Client: A leucine on one of the target's helices sits ringed by binder side chains. The target is a serine/threonine-protein kinase from Pleuronectoidei, and the design is a 91-residue minibinder.

Target: MKACREEESPRKRQRGSCHPPEVAGRPAKATKRKAGTEAERSSRRKRGHNHATDPSSSPRGPSSSNGKSKFSILFGHKSRADFNEKYQMLYQLGEGGFGSVYAGQRRSDLLPVAIKCMPKRKVQIGTFVFDGKEHQIPLEVLIMMTAAGTAGLKGKSAVVQFKDWYDLGEEVFLVMERPIPCVDLFDHVEDNGGQLDEHRAKIIMKQLVEAAIDMHDRKMFHQDLKLENILIQTTSDGPRVRVIDFGCASYAKDGPYRGFTGTFQCAPPEVFLTQSFEAVPTTVWQMGALLFNMVNGGVQFDTCDFICSEMQLNNNLSEECRDLLSMCLASRPDKRATLEQIRQHPWLSCSCGEL

Starting binder: MKSDFSREEILKILKNVEELILKQLPPDDAENEELREKILKLKEKFVKNFPNIDPEKFLKMLEDILDEYENEELKYFRRQFMKIRRFLKKL

Predicted starting complex, target first:
Amino acid sequence: MKACREEESPRKRQRGSCHPPEVAGRPAKATKRKAGTEAERSSRRKRGHNHATDPSSSPRGPSSSNGKSKFSILFGHKSRADFNEKYQMLYQLGEGGFGSVYAGQRRSDLLPVAIKCMPKRKVQIGTFVFDGKEHQIPLEVLIMMTAAGTAGLKGKSAVVQFKDWYDLGEEVFLVMERPIPCVDLFDHVEDNGGQLDEHRAKIIMKQLVEAAIDMHDRKMFHQDLKLENILIQTTSDGPRVRVIDFGCASYAKDGPYRGFTGTFQCAPPEVFLTQSFEAVPTTVWQMGALLFNMVNGGVQFDTCDFICSEMQLNNNLSEECRDLLSMCLASRPDKRATLEQIRQHPWLSCSCGEL
Amino acid sequence: MKSDFSREEILKILKNVEELILKQLPPDDAENEELREKILKLKEKFVKNFPNIDPEKFLKMLEDILDEYENEELKYFRRQFMKIRRFLKKL
């Protein structure tokens, strides 16, 4: 509701690339996606989910051997009829250059899901070796499962759980967990007047640091951590952070990346200075920008404004918060804090339960 | 918050922002191909005449080319290019 807006809002959703450009030679333009956000008015795009699609000859044998059933979801499904039998699509949550995301539910138990619908030509393919044989599956599926690990199978991971995927010829559907109730962190900050108090931000950052460490330990590099890609799920045990949108993610490696695919407004300075960046220092920078956007108020963080010395910290921030921000937002990647240094920082240690 | 980038580093950032702009231009648009061609010709003149071309004049000519086009993604990078250029003048 913008009833009293006489000037432009200082905050807006940030765009990023969800598809690496190395195949096309240019960065893909992508509108940010959020899953599990409050009901958005879907303009009801008429999708050709035609019933002319035959039951695909799924390679599922009559006996799913006990040793193979836990990996069967990696092979995907070929039938729109099978999808419609298992899931009900409800309303659109968002759209972008990758395609569209819909709210839905699994029919058997009414489990809330998000369904990411992409033109097949835009889906990056990863190679999975199982039983000595190579399989071609969507890279995002591999990354989500790898990043979530065993905890994801039990619903304990910060990473939203991958559920199913469907190869429907010209489209690919990815089905994933939809946490409910939840709000993305961008909307959460806006609903609180453009900034969170430090106690609330600490609860969120503690969980984000642990999620980041877990992802990097599992050799996964999200590459697009920002407010819009973090959900805050309401639970009986308090707010729970959930990480979404692995469309820009890649396997972590020791050495430089070229071709940044995340959101340029919070890309680390080395993306602009050397066109070369590394996984952990990039994640630390993005966490610094994320913290800034949660607690500082006013204008959103912008790396180019930082380069020009135009990013100002609010005078009301605690000294510990200012110190953590400076450690994350160090100009040189080798001077930036490590994830372990962030985890152990006084701003995050020992104070959440006492306040 | 203070950054510690030198004048030489800021110049390199400006050049790389220019390259990012070129990468954002879809090749199947005649206006984008015209823009790409103008930028590339300007760069060729700069390289051919270096060090005789004033770097400030080169940056101004690039800024003028970027101002001729109305693209939302180009708009962001153009704004950032202008900001960094103004900052460079203060150094």

How do they meet?

Consultant: All structures and binding effects here are computed, not measured. That leucine is the target's Leu273, part of a hydrophobic patch with Phe272 and Ile307. The binder covers it with its N-terminal loop and first helix, while its fourth helix lies along target Cys304, Asp305 and Cys308. Each candidate alters the parent, the best binder so far.

Client: What comes of changing glutamate 9 to arginine and proline 26 to glutamate?

Consultant: The candidate ranks far worse, with no reliable pose. In the parent, first-helix Glu9 rests on target Leu273 and forms a salt bridge with Arg332, which an arginine would probably repel. Binder Pro26 has no stable target contact but may shape its loop, so either change could matter.

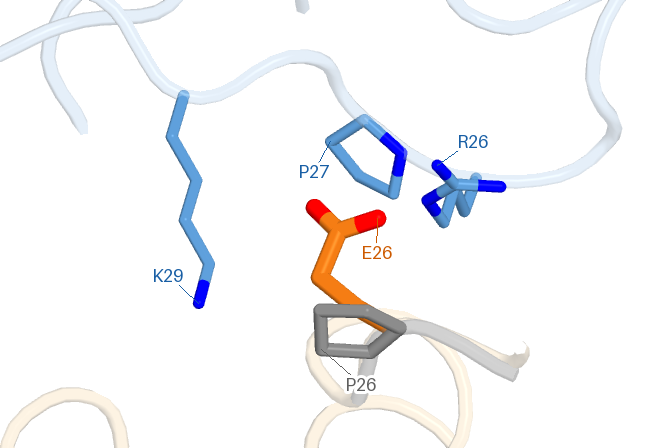
Proline 26 to glutamate is overlaid on the parent's pose, with the old side chain gray, the new orange, and target Arg26, Pro27 and Lys29 blue. Only one of the repeated predictions is pictured each time, with dashes for its possible hydrogen bonds; only those that persist from model to model count as bonds in the text.

Client: And serine 3 to asparagine with glutamate 9 to leucine?

Consultant: Computed binding goes down sharply, and the binder's placement becomes uncertain. Its loop residue Ser3 normally tucks against target Phe306 and Ile307, hydrogen bonding to Ser309 and the Ile307 backbone. Asparagine may be too large there, and leucine cannot replace Glu9's salt bridge.

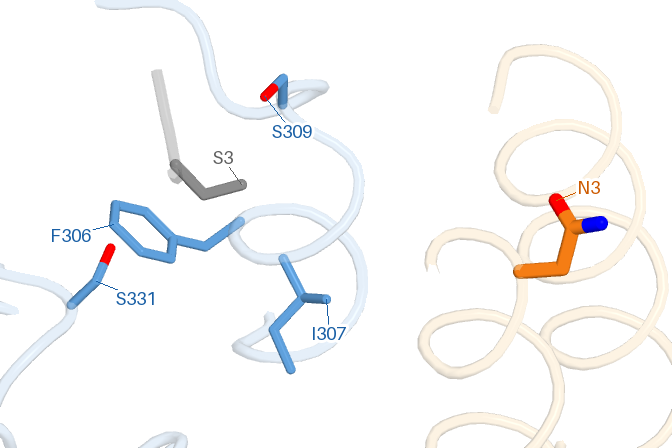
Serine 3 to asparagine is overlaid on the parent's pose beside target Phe306, Ile307, Ser309 and Ser331.

Client: How about tyrosine 76 to arginine, in the fourth helix?

Consultant: It underperforms in silico. Tyr76 lies against target Gln265 and hydrogen bonds to Asp302, whereas arginine makes no lasting contact. Opposite charges look attractive, but the rigid ring probably positions its hydrogen-bonding group better.

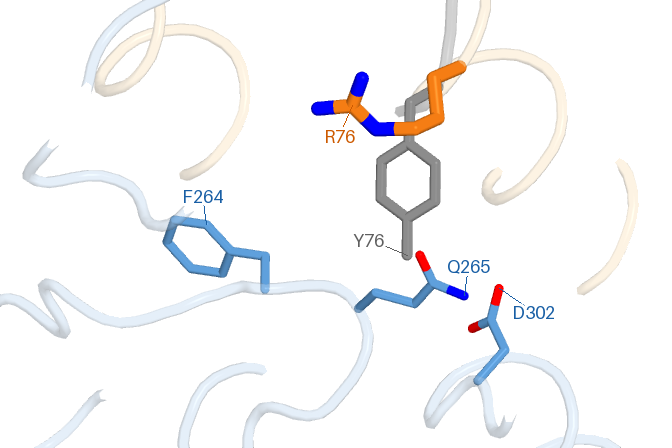
Tyrosine 76 to arginine appears with target Phe264, Gln265 and Asp302.

Client: Methionine 1 to threonine, plus isoleucine 84 to tyrosine?

Consultant: That is predicted to be strongly deleterious, leaving no dependable pose. Binder Met1 nestles among target Phe292, Phe301, Phe306, Leu313 and Leu329, and Ile84, in the fourth helix, meets Cys304 and Cys308. Short, polar threonine may underfill the greasy pocket, while tyrosine may crowd the cysteines.

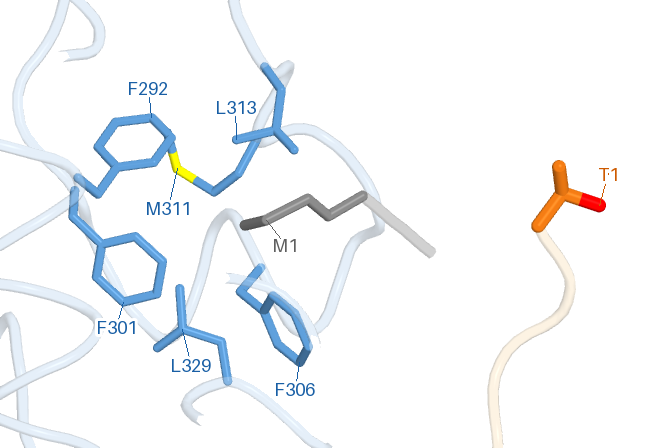
Methionine 1 to threonine is overlaid on the parent's pose among target Phe292, Phe301, Phe306, Met311, Leu313 and Leu329.

Client: What about glutamate 9 to tyrosine and lysine 23 to isoleucine?

Consultant: The modelled interface deteriorates badly, with no convincing placement. Tyrosine lacks the charge that pairs with target Arg332. Farther along the first helix, Lys23 only grazes target Gln275, though its replacement could also contribute.

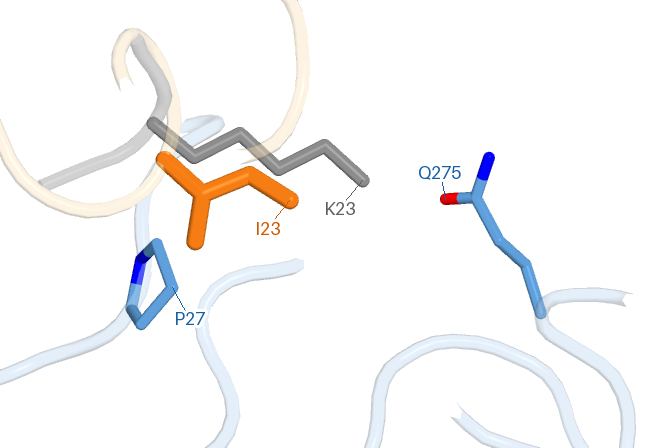
Lysine 23 to isoleucine is overlaid on the parent's pose near target Pro27 and Gln275.

Client: And proline 27 to lysine with lysine 83 to glutamate?

Consultant: This ranks far worse. Binder Lys83 forms a salt bridge with target Asp305; glutamate loses the contact, plausibly through repulsion. The binder's loop position 27 has no stable contact either way. The pose also moves, breaking hydrogen bonds from binder Ser3 and Asp4 to target Ser309 and Ser331, respectively.

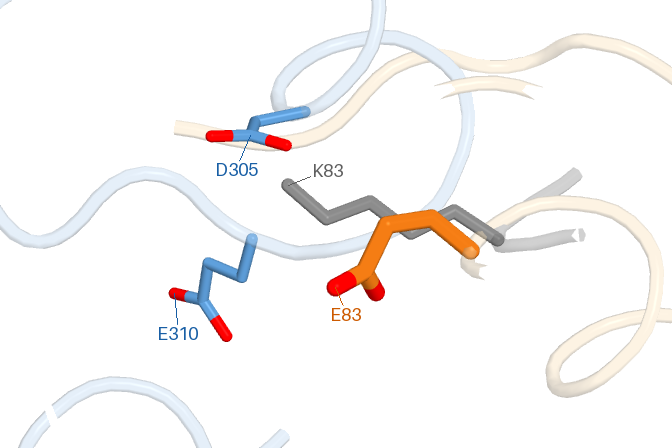
Lysine 83 to glutamate appears with target Asp305 and Glu310.

Client: What does isoleucine 21 to alanine do?

Consultant: It outperforms the parent in silico and replaces it. Neither side chain at this first-helix position steadily touches the target, but nearby Lys23 gains a hydrogen bond to target Gln275. Perhaps the smaller residue lets the helix settle differently.

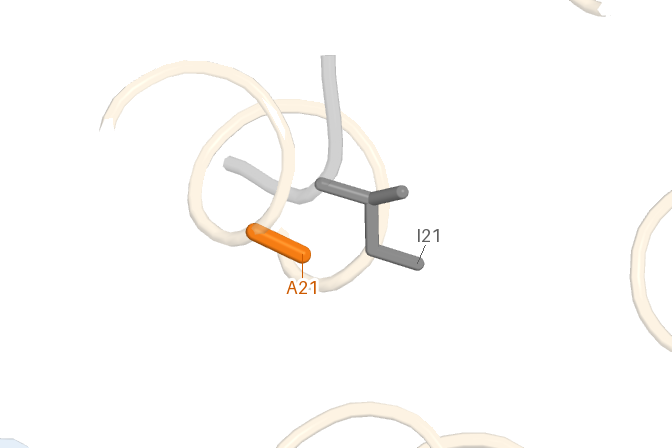
Isoleucine 21 to alanine is shown with no target residue close enough to draw.

Client: Isoleucine 84 to leucine together with phenylalanine 87 to tyrosine?

Consultant: The pair is predicted to be neutral, so the parent stays. The binder repositions, and its residue 84 trades target Cys304 for Cys308, which either ring at 87 also touches. One hydrophobic contact seems to substitute for another.

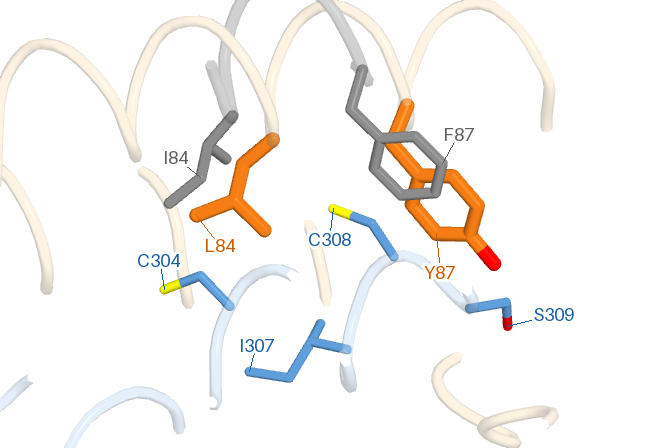
Isoleucine 84 to leucine and phenylalanine 87 to tyrosine appear with target Cys304, Ile307, Cys308 and Ser309.

Client: And phenylalanine 87 to tyrosine alone?

Consultant: It ranks about the same and is not kept. Both rings rest on target Cys308, and the added hydroxyl finds no hydrogen-bond partner on the target.

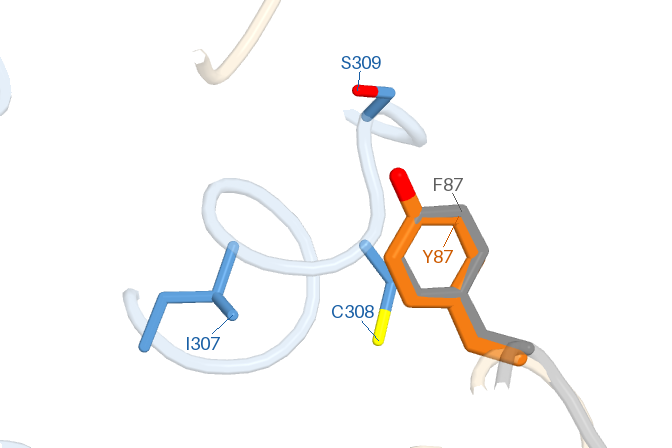
Phenylalanine 87 to tyrosine appears with target Ile307, Cys308 and Ser309.

Client: How do glutamate 9 to glycine and phenylalanine 77 to tryptophan fare?

Consultant: Computed binding drops steeply, and no trustworthy pose emerges. Glycine removes the side chain that meets target Leu273 and Arg332, and may loosen the helix. Tryptophan may be too bulky where fourth-helix Phe77 meets target Phe264. Their effects cannot be separated.

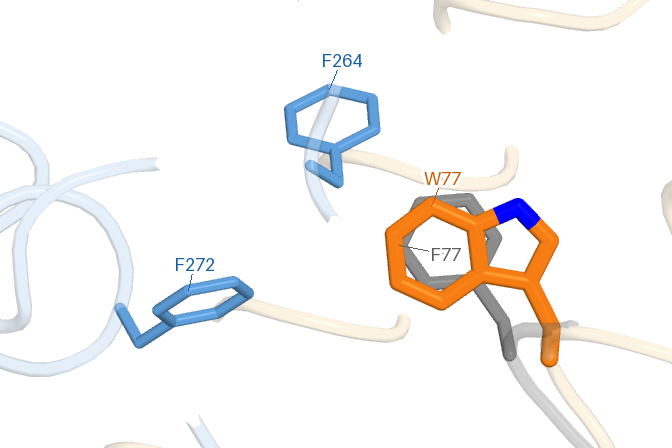
Phenylalanine 77 to tryptophan appears with target Phe264 and Phe272.

Client: Valine 17 to isoleucine, in the first helix?

Consultant: Computed binding is essentially level, and the parent stands. Valine only brushes target Phe272, while the larger isoleucine packs against it, apparently without net benefit.

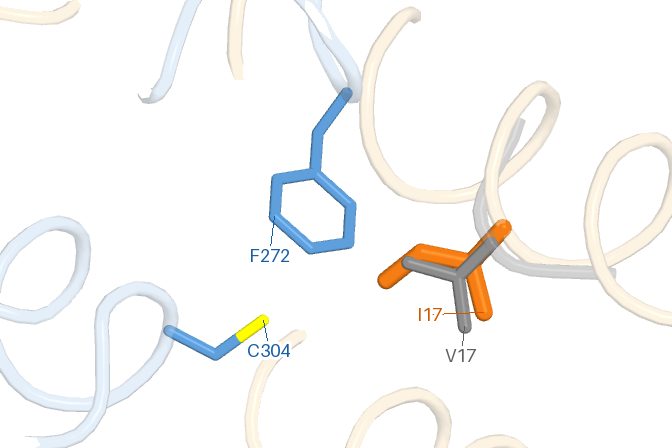
Valine 17 to isoleucine appears with target Phe272 and Cys304.

Client: What about methionine 61 to isoleucine with phenylalanine 87 to tyrosine?

Consultant: The modelled interface improves, and both changes join Ala21 in the parent. Residue 87 still rests on target Cys308, and third-helix residue 61 has no stable target contact before or after. The pose adjusts, and binder Gln24 leaves target Phe264, so the contacts don't explain the gain. Since Tyr87 alone is neutral, Ile61 is implicated, by itself or in combination, perhaps through internal packing.

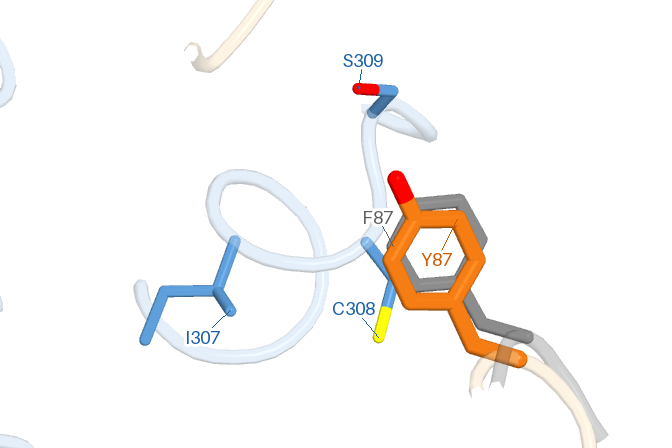
Phenylalanine 87 to tyrosine is shown beside target Ile307, Cys308 and Ser309.

Client: Arginine 78 to isoleucine and isoleucine 84 to leucine?

Consultant: This fourth-helix pair ranks worse and is dropped. Neither residue at 78 holds a target contact, while 84 again swaps target Cys304 for Cys308. As the binder moves, its Val17 gains packing against Phe272, but Lys23 loses its bond to Gln275 and Tyr76 loses contact with Phe264. Those losses may outweigh the gain.

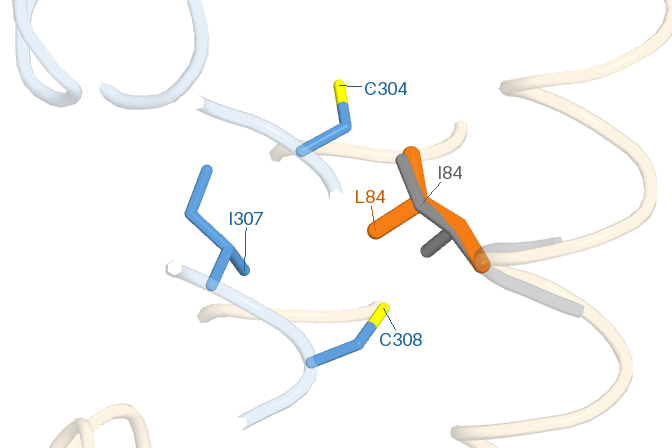
Isoleucine 84 to leucine appears with target Cys304, Ile307 and Cys308.

Client: And valine 17 to isoleucine with leucine 42 to valine?

Consultant: The candidate underperforms in silico. Ile17 skims target Phe272, as valine does, and also Cys304. In an altered pose, binder Leu20 and Gln24 pick up target Val271 and Phe264, respectively, while Tyr76 stops packing against Asp302. Second-helix position 42 has no lasting target contact either way, but shrinking it might disturb the binder's fold.

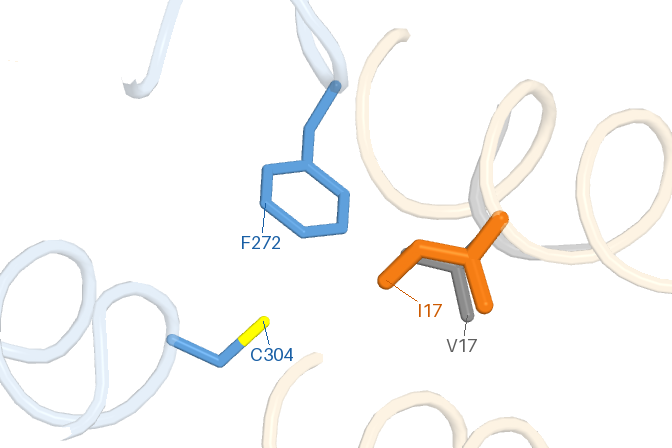
Valine 17 to isoleucine is shown beside target Phe272 and Cys304.

Client: What follows from serine 3 to isoleucine and asparagine 16 to glutamine?

Consultant: Together they are predicted to be highly deleterious. Isoleucine, bulkier and without a hydroxyl, loses serine's contacts. First-helix Gln16 keeps target Gln275 but loses asparagine's hydrogen bonds to the Phe272 and Leu273 backbone, perhaps by being too long. The binder shifts: Met1 loses target Phe292 and its backbone bond to Met311, and Asp4 loses its bond to Ser331. A new salt bridge from Lys83 to target Glu310 evidently doesn't compensate.

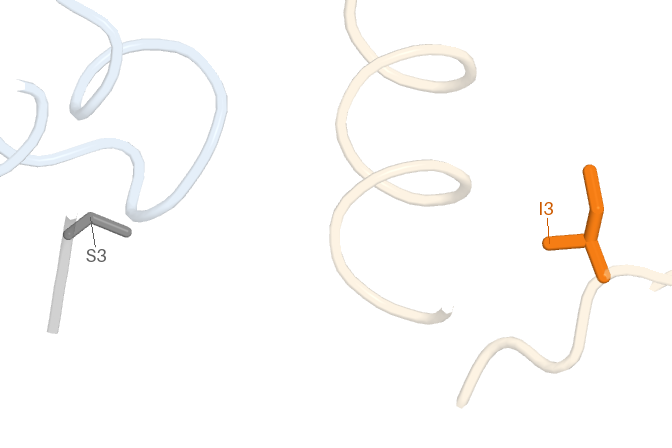
Serine 3 to isoleucine is shown with the parent overlaid on the new pose and no target residue close enough to draw.

Client: Which design comes out best overall?

Consultant: The one carrying isoleucine 21 to alanine, methionine 61 to isoleucine and phenylalanine 87 to tyrosine. It ranks far better than the start, with a confidently predicted interface.

Final binder: MKSDFSREEILKILKNVEELALKQLPPDDAENEELREKILKLKEKFVKNFPNIDPEKFLKILEDILDEYENEELKYFRRQFMKIRRYLKKL

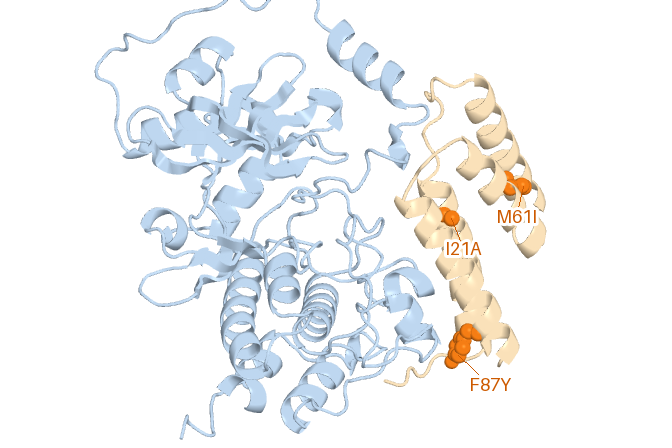
The whole complex shows the target pale blue and the binder pale orange, with Ala21, Ile61 and Tyr87 as orange spheres.

Client: So what does this target want from a binder?

Consultant: The predictions favor hydrophobic side chains at binder Met1, in the pocket around target Phe306, and at Phe5, Ile13, Leu20 and Phe77, across target Leu273, Phe272 and Phe264. Short polar binder residues Ser3 and Asn16 bond to the target's backbone. Acidic Asp4 and Glu9 face target Arg332, and basic Lys83 faces Asp305. Binder position 76 suits tyrosine, 84 an aliphatic side chain, and 87 either phenylalanine or tyrosine.

They argue against arginine at 76 and, with the caution that these changes come in pairs, against enlarging 3 or 16, shortening 1, replacing Glu9 or reversing the charge at 83. Extra contact need not raise computed binding, whereas positions away from the interface, such as 21 and probably 61, can.